Designing an antibody Fv against an MJ0042 family finger-like protein

The target was an MJ0042 family finger-like domain-containing protein from Actinomycetes, possibly a single domain of it: MDPTGDNPTRDPVAHGYQEAYQDGNALAGPLAEIFAVDVTAAVSRCAHCRSEGPVAGLRVYGRATALVARCPHCDGVVLRLVRAPDTAWLDMSGSLALAVPLGRA

The starting design was an antibody Fv with a heavy and a light chain: VH: EVQLQESGPSLVKPSQTLSLTCSVTGDSITRNKWNWIRKFPGNKLEYMGYIDEYGDTFYNPSLESRISITRDTSKNQYYLQLNSVTTEDTATYFCARFDYRDLNLYWGQGTTLTVSS VL: QAVVTQESALTTSPGETVTLTCRSSTGAVTERNGANWVQEKPDHLFTGLIGGTSNRAPGVPARFSGSLIGDKAALTITGAQTEDEAIYFCALKYDGQWVFGGGTKLTVL

In silico complex, binder last:
């Protein structure tokens, strides 16, 4: 059984020269292609350590086509985003929940 | 119980490549973060880098031109390669798991490697 | 790069409480630094004691506790035992990487 088939979010992301991480605001553009609302203010719950915080507070590593967002508490991967020409793959297996603010009330 | 065991040569000549293996039992290397750390004579510890649950790597900037960390998930092993070694790379090398749930480091037994002509 | 500083040596007696400290050159140690404490006994026997400032690893005796005290991380041994004689290293996390202190040699007499 091969459950990982063609999911590119499971392929290793090569980190080149050591880069300082960016905060989760670096995800705003890429995530705007996926979500209608600004999810960088959304609260994520880390599947590894259960710590909660805004997506903007995640530590983001990688390049524009392959981004890895890590929990600031435990360093586990919370979100992993791989962008192909016609498809964005968002791995959220490191997130237990995402509390997204709704724009209307 | 998670067990980590380092293996490889104990002696390497200057300018050659150091290669070490960490064999892991009791946990899958597709979970958590897997580190290499070395201890120099005189009680100085240096963090070298990691390979994570996805196979992504991160290296100490001081070593980035020379270091490579890889894995083989079918063998549940991860590896250290350090190119162009000098006598200053003589140290005891440890593999270590960082557990995301309890935030602890779990250390291997260590293996001493001497760089000498 | 950040420098992590520990006492070079401390002496205590069986039954006494002793506190080892871990200071960061960049400022106050916080939970984000994930202070990690490791015990070294002869022949490079490294045992992880505490992670994430205060999380005791499985099997580690309850006399070991971790905390933040003032601007530093601290390892407290409440009721030291003779077998606690060892070198204790702390590690602080910066930008996803660990920086180790120079270690504290604890003597129990």
């Amino acid at each position: 059984m091969d459950p990982t088939g063609d999911n590119p979010t499971r392929d290793p992301v090569a980190h080149g020269y050591q880069e300082a991480y960016q905060d989760g605001n670096a995800l705003a553009g890429p995530l705007a292609e996926i979500f209608a609302v600004d999810v960088t203010a959304a609260v994520s719950r880390c599947a590894h350590c259960r710590s909660e915080g805004p997506v903007a507070g995640l530590r983001v590593y990688g390049r524009a086509t392959a981004l890895v967002a890590r929990c600031p508490h435990c360093d586990g991967v919370v979100l992993r985003l791989v962008r192909a020409p016609d498809t964005a793959w968002l791995d959220m297996s490191g997130s237990l929940a995402l509390a997204v603010p709704l724009g209307r009330a | 119980e998670v067990q980590l065991q380092e293996s490889g040569p104990s002696l390497v000549k200057p300018s050659q490549t150091l290669s070490l293996t960490c064999s892991v039992t009791g946990d899958s290397i597709t979970r958590n973060k897997w580190n290499w750390i070395r201890k120099f004579p005189g009680n100085k510890l240096e963090y070298m880098g990691y390979i994570d649950e996805y196979g992504d790597t991160f290296y100490n900037p001081s070593l980035e031109s020379r270091i490579s960390i890889t894995r083989d998930t079918s063998k549940n092993q991860y590896y250290l390669q350090l190119n162009s070694v000098t006598t200053e790379d003589t140290a005891t090398y440890f593999c270590a798991r960082f557990d995301y749930r309890d935030l602890n480091l779990y250390w291997g037994q260590g293996t001493t490697l001497t760089v000498s002509s | 790069q950040a420098v992590v500083t520990q006492e070079s040596a401390l002496t205590t007696s069986p039954g006494e409480t002793v506190t080892l400290t871990c200071r960061s050159s960049t400022g106050a140690v916080t939970e984000r630094n994930g202070a990690n404490w490791v015990q070294e006994k002869p022949d490079h026997l490294f045992t992880g004691l505490i992670g994430g400032t205060s999380n005791r690893a499985p099997g580690v005796p309850a006399r070991f506790s971790g905390s933040l005290i003032g601007d530093k991380a601290a390892l407290t041994i409440t009721g030291a035992q003779t077998e606690d004689e060892a070198i204790y290293f702390c590690a602080l996390k910066y930008d996803g990487q660990w920086v180790f202190g120079g270690g504290t040699k604890l003597t129990v007499l």

The site on the target included a strand surface bearing R59, Y61, V68, R70 and R80, a loop from P72 to V77, a second loop around H48, and an N-terminal stretch reaching Y21. At the start, heavy CDR-H2 met the target's R70 and R80, CDR-H3 lay against its H48 and H73 to G76, and the light chain touched its P72 and Y21.

All structures and outcomes here were computed, and no affinity was measured. Numbering runs sequentially along each chain rather than following an antibody scheme. Binder residues are marked heavy or light, and all others belong to the target. Each variant was made from, and compared with, the best design up to that point, called the working design.

1. Light R32→M in CDR-L1 and light G96→R in CDR-L3 together improved predicted binding. Light R32 had packed on the target's P72 but sat near the like charge of R59. Methionine kept the packing, extended it to H73 and removed that charge. Light G96 had only grazed the target, whereas arginine lay against Y61 and D75, although close to the positive R70. Relief of repulsion and added packing may both have helped. Both changes entered the working design.

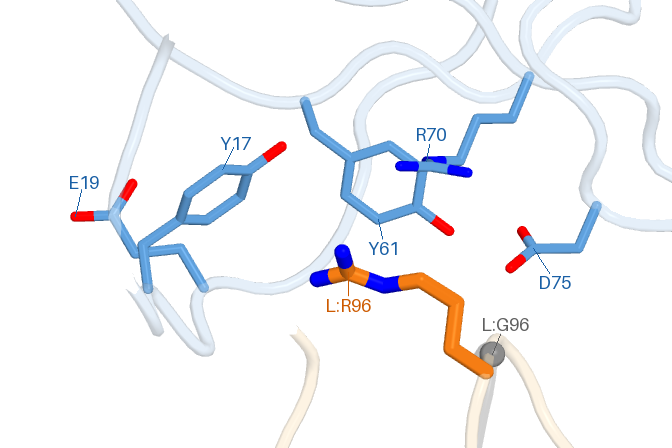
Light G96→R near target Y17, E19, Y61, R70 and D75, with the old side chain in gray, the new one in orange and target residues in blue. Only one of the repeated predictions is pictured each time, with dashes for its possible hydrogen bonds; only those that persist from model to model count as bonds in the text.

2. Heavy D52→Y, heavy F98→V and light R96→K made the Fv far less likely to bind, by the model. No reliable pose emerged, so only the earlier contacts could be read. Heavy D52 had formed a salt bridge with target R70, which tyrosine cannot do. Heavy F98 had packed on C74, and light R96 on Y61 and D75. Any of the three changes could have contributed, and none was kept.

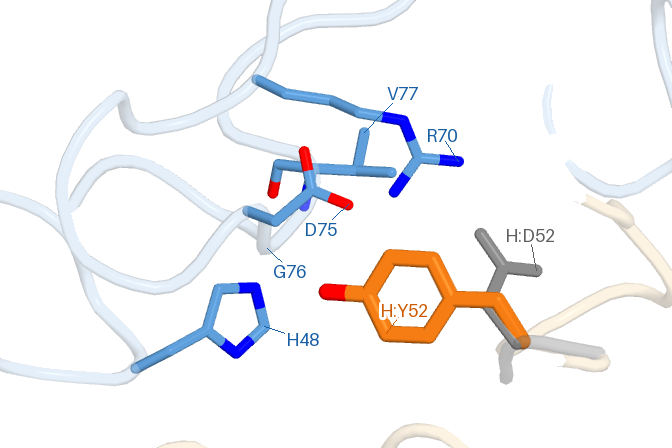
Heavy D52→Y, with the variant laid onto the earlier design's pose, near target H48, R70, D75, G76 and V77.

3. With heavy Y50→F in CDR-H2, predicted binding was improved. The tyrosine had hydrogen-bonded to target D75, while phenylalanine, lacking the hydroxyl, packed on R70. Nearby, heavy E53 gained contacts with V77 and heavy Y54 a hydrogen bond to S93. A plain ring against the arginine apparently suited this position better than a polar link to the aspartate. The change was carried forward.

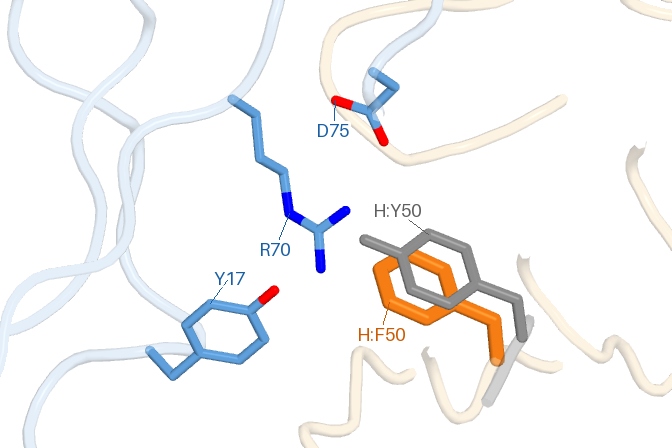
Heavy Y50→F beside target Y17, R70 and D75.

4. Heavy D56→Y, also in CDR-H2, made binding more likely, by the model. Aspartate had formed a salt bridge with target R80 and contacted P12 and V13. Tyrosine still reached R80, now through a hydrogen bond, and packed against it as well as P8, Y17 and V68. Covering this partly hydrophobic patch seemed to be worth more than the charge pair. This variant became the working design.

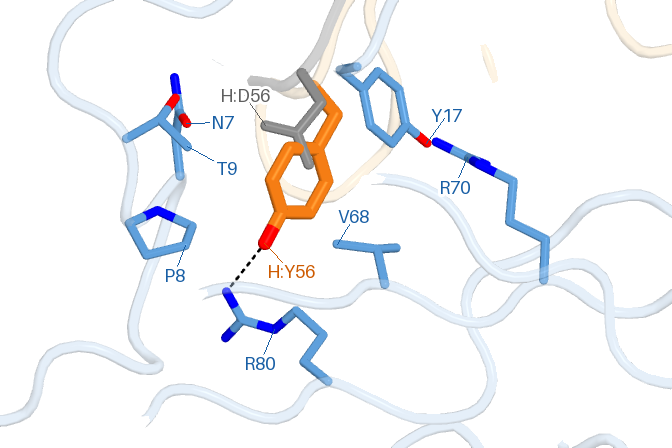
Heavy D56→Y among target P8, Y17, V68, R70 and R80.

5. Heavy K33→L, heavy G55→S and light Q97→V jointly improved predicted binding. Heavy K33 gave up its salt bridge with target D75, and the leucine only brushed R70, C74 and D75. Heavy S55 just reached P8, and light position 97 made no lasting contact before or after. Elsewhere, heavy F98 regained packing on C74 and light K93 hydrogen-bonded to the H73 backbone. The changed residues' own contacts did not explain the gain, which may have been indirect. All three were kept.

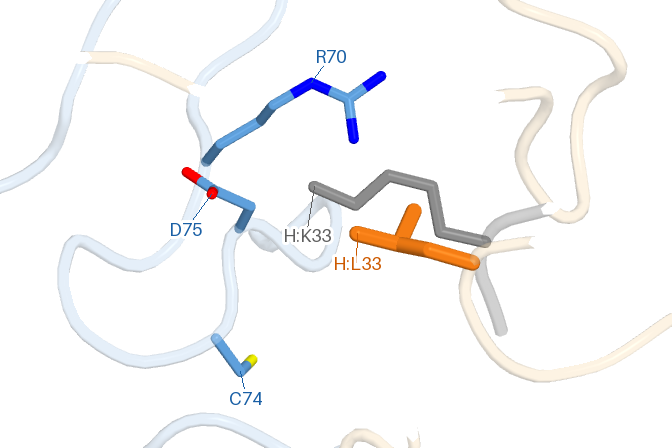
Heavy K33→L near target R70, C74 and D75.

6. The combination of heavy E53→K, heavy Y56→L and heavy R101→P greatly reduced predicted binding. Heavy position 53 went from marginal contact to none. Heavy L56 touched the target's V68 and D11 but lost the tyrosine's contacts with Y17, V77 and R80. Heavy P101 escaped the like charge of R50 but also stopped packing on it, and proline may have constrained CDR-H3. The loss at heavy 56 was a plausible cause, though not an isolated one. The working design stood.

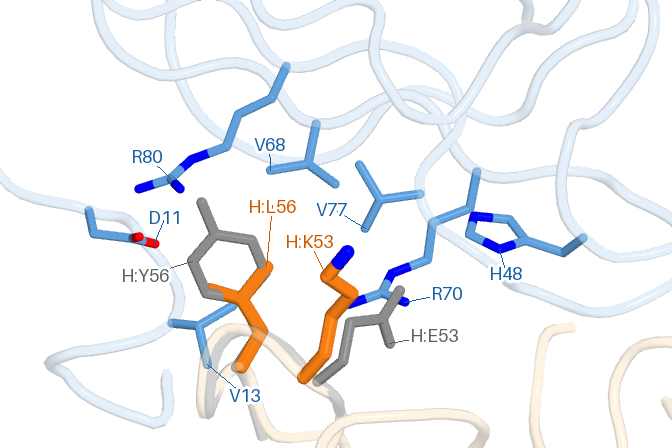
Heavy Y56→L and heavy E53→K, with target D11, V13, H48, V68, R70, V77 and R80.

7. Heavy F58→Q in CDR-H2 left the Fv less likely to bind, by the model. Phenylalanine had hardly touched target Q18, and glutamine formed a hydrogen bond with it. These contacts did not account for the decline. The ring may have supported neighboring binder residues, and an exposed hydrogen bond often adds little because water offers the same. The change was dropped.

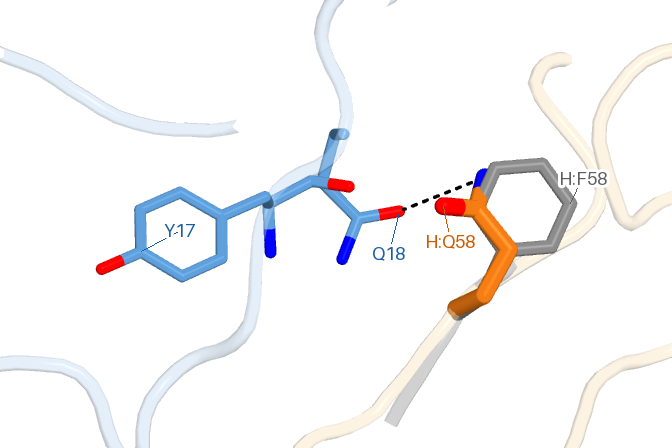
Heavy F58→Q beside target Y17 and Q18.

8. Predicted binding fell sharply with heavy F50→Y and heavy Y54→D. The restored hydroxyl at heavy 50 hydrogen-bonded to target R70 and D75. Heavy D54 gained a salt bridge with R80 and a backbone hydrogen bond to R10, but lost the tyrosine's packing on V77 and R80 and its hydrogen bond to S93. New polar contacts apparently did not repay the lost aromatic packing. Since tyrosine at heavy 50 had already fared less well in variant 3, both changes may have contributed. Neither was kept.

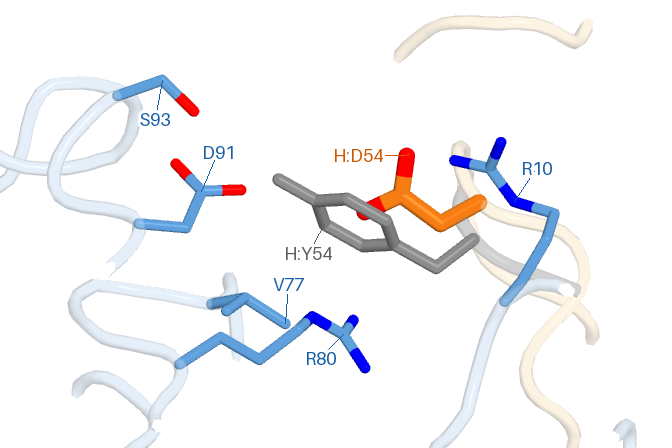
Heavy Y54→D among target R10, V77, R80, D91 and S93.

9. Heavy D52→Q reduced predicted binding. The salt bridge with target R70 gave way to hydrogen bonds with R70 and the D75 backbone, and heavy F50 no longer packed on R70. A short acidic side chain probably held this arginine in a way that a longer, neutral one could not. The working design retained aspartate.

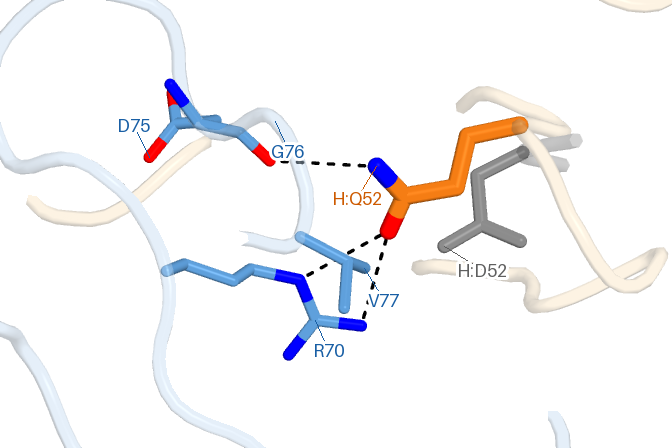
Heavy D52→Q near target R70, D75, G76 and V77.

10. A variant with heavy T57→G and heavy F58→L was much less likely to bind, by the model. Both original residues had made only faint contact with the target. Heavy G57 formed a backbone hydrogen bond with G16, and heavy L58 packed on Y61. However, heavy Y59 lost its hold on Q18, and light D95 lost its hydrogen bond to Y61. The changes may have disturbed the support for these neighboring contacts, and both were set aside.

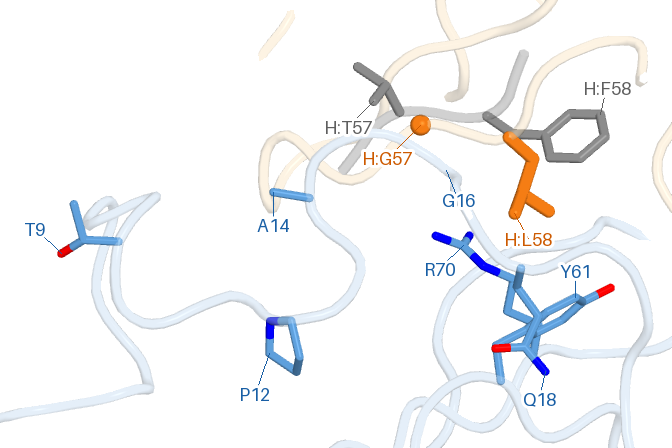
Heavy T57→G and heavy F58→L, with target P12, G16, Q18, Y61 and R70.

11. Light D95→G in CDR-L3 caused a large drop in predicted binding. Aspartate had packed on target Y21 and hydrogen-bonded to Y61, whereas glycine offered just a backbone hydrogen bond to R59. The pose shifted, bringing light K93 near the like charge of R59 and taking heavy Y59 off Q18. The aspartate probably helped position the loop, which glycine would also make more flexible. The change was not kept.

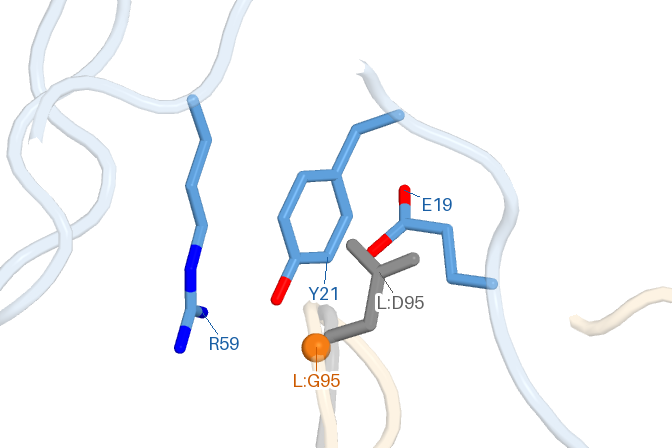
Light D95→G, with the old binder laid onto the new pose, near target E19, Y21 and R59.

12. Light R96→V greatly reduced predicted binding. In the working design, this arginine had come to hydrogen-bond with the target's Y17 and E19 backbone, while both packing on and hydrogen-bonding to Y61. Valine only packed on D75. It lacks the reach and the hydrogen-bond donors to bridge the N-terminal stretch and the strand surface, which likely explained the loss. Arginine stayed.

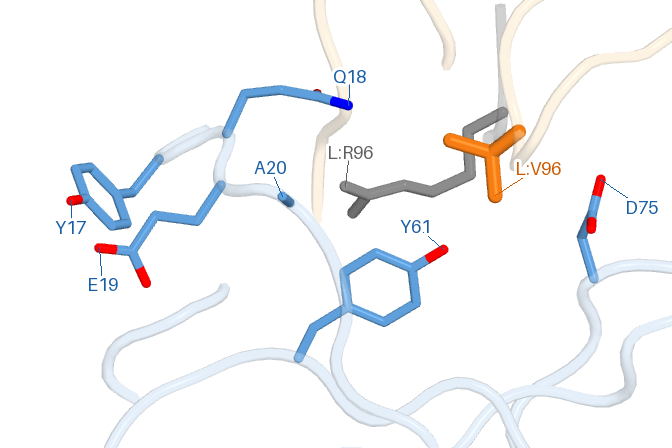
Light R96→V among target Y17, E19, Y61 and D75.

13. With heavy F58→L and heavy L103→Y, the model rated binding far less likely. It found no dependable pose. Heavy L103 in CDR-H3 had packed on target C74, where tyrosine may have been too bulky. But leucine at heavy 58 had also appeared in variant 10, so the loss could not be assigned to the tyrosine. Neither change was carried forward.

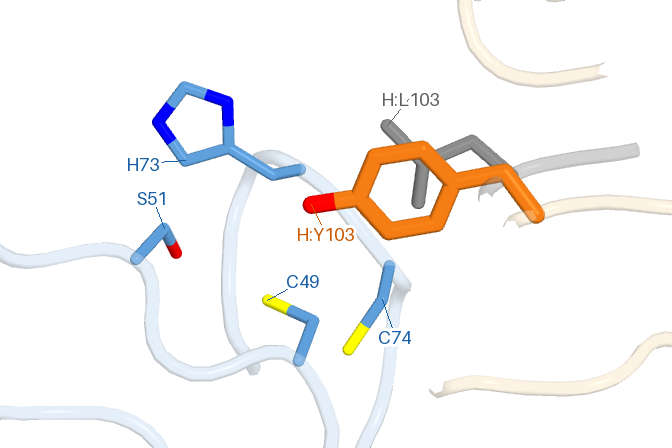
Heavy L103→Y near target C49, S51, H73 and C74.

14. Heavy S55→L and heavy Y100→T left predicted binding essentially unchanged. Heavy L55 packed on the target's D6 and P8, where serine had made only slight contact. Heavy T100 lost the tyrosine's contact with G76 but kept H48 and C74 and added a backbone hydrogen bond with C49. A ring at heavy 100 thus appeared dispensable in this pairing, although the two changes could have offset each other. The working design remained as it was.

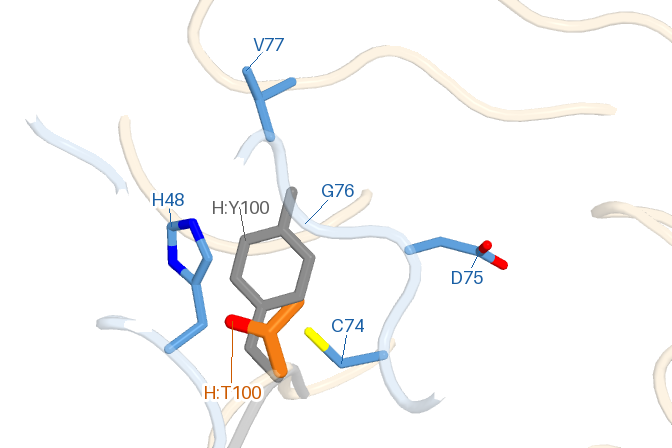
Heavy Y100→T beside target H48, C74, D75, G76 and V77.

15. Heavy Y56→D strongly reduced predicted binding. The salt bridge with target R80 returned, but packing on Y17, V68, V77 and R80 disappeared. The pose moved, and heavy Y59 and light R96 lost contacts with Q18 and Y17, respectively. This reversal of variant 4 supported the inference that the patch favored a broad ring over a complementary charge. Tyrosine was retained.

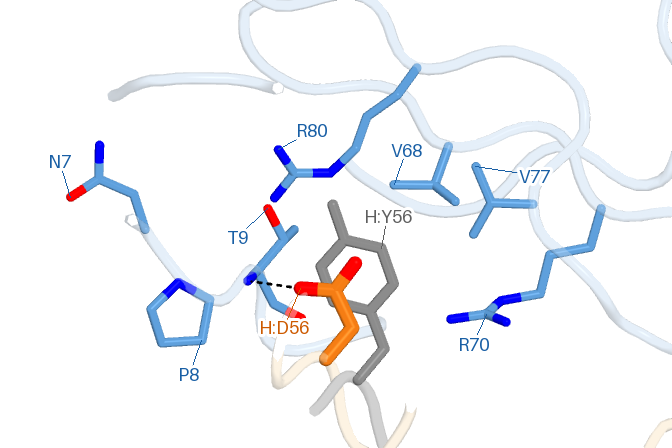
Heavy Y56→D among target P8, V68, R70, V77 and R80.

16. Heavy Y100→S together with light D95→R made binding much less likely, by the model. No pose could be trusted. Serine offered little bulk to replace the tyrosine's packing on target H48, C74 and G76. Arginine reversed the charge at light 95, in the neighborhood of the target's R59. Variants 11 and 14 made light 95 the stronger suspect, without settling the matter. Both changes were discarded.

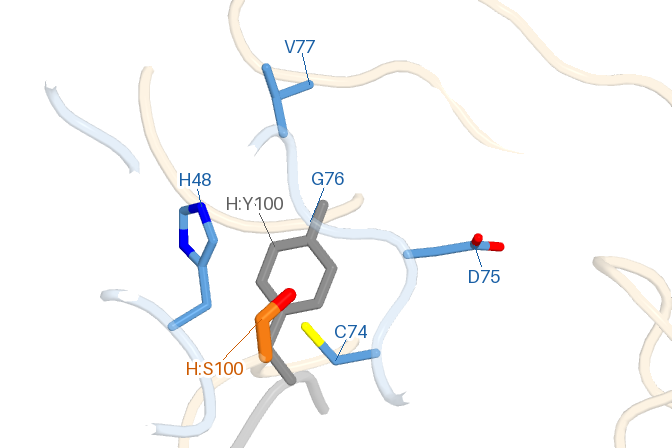
Heavy Y100→S near target H48, C74, D75, G76 and V77.

17. Predicted binding was greatly reduced by heavy F98→W, light M32→V and light R96→L. Heavy W98 exchanged packing on target C74 for a hydrogen bond to its backbone. Light V32 lost the methionine's close fit against P72 and H73. Light L96 packed on Y61 and D75 but could not make the arginine's side-chain hydrogen bonds, and the pose shifted. The result agreed with variant 12, though the other changes may have added to it. None was adopted.

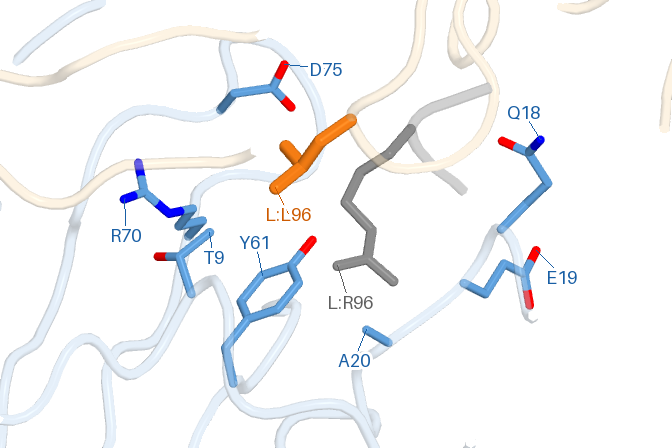
Light R96→L among target Q18, E19, Y61, R70 and D75.

The best design overall was variant 5, which carried heavy K33→L, Y50→F, G55→S and D56→Y with light R32→M, G96→R and Q97→V. Its interface was modelled with confidence, and its predicted binding was greatly improved over the start.

The final sequence was: VH: EVQLQESGPSLVKPSQTLSLTCSVTGDSITRNLWNWIRKFPGNKLEYMGFIDEYSYTFYNPSLESRISITRDTSKNQYYLQLNSVTTEDTATYFCARFDYRDLNLYWGQGTTLTVSS VL: QAVVTQESALTTSPGETVTLTCRSSTGAVTEMNGANWVQEKPDHLFTGLIGGTSNRAPGVPARFSGSLIGDKAALTITGAQTEDEAIYFCALKYDRVWVFGGGTKLTVL

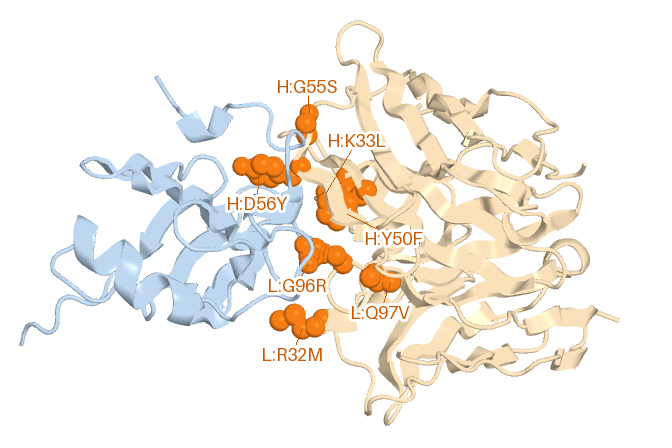
The whole final complex, with the target in pale blue, the binder in pale orange and the side chains that differ from the start as orange spheres.

Against this target, the predictions favored an aromatic CDR-H2 with a well-placed acid. The target's R70 was best met by phenylalanine at heavy 50 and aspartate at heavy 52. The patch around its V68, V77 and R80 favored tyrosine at heavy 56 and, on less direct evidence, at heavy 54. In CDR-L3, the predictions favored aspartate at light 95 against Y21 and Y61, and arginine at light 96 to link Y61 with the Y17 and E19 backbone.

The target's loop from P72 to G76 was covered by heavy F98, Y100 and L103 and light M32, with light K93 pairing with D75. The individual roles of these residues were less certain, and heavy 100 accepted threonine when paired with leucine at heavy 55. The predictions argued against trading aromatic packing for a salt bridge to R80, neutralizing heavy 52, or stripping the polar side chains from light 95 and 96. They also favored leaving heavy F58 in place, little as it touched the target.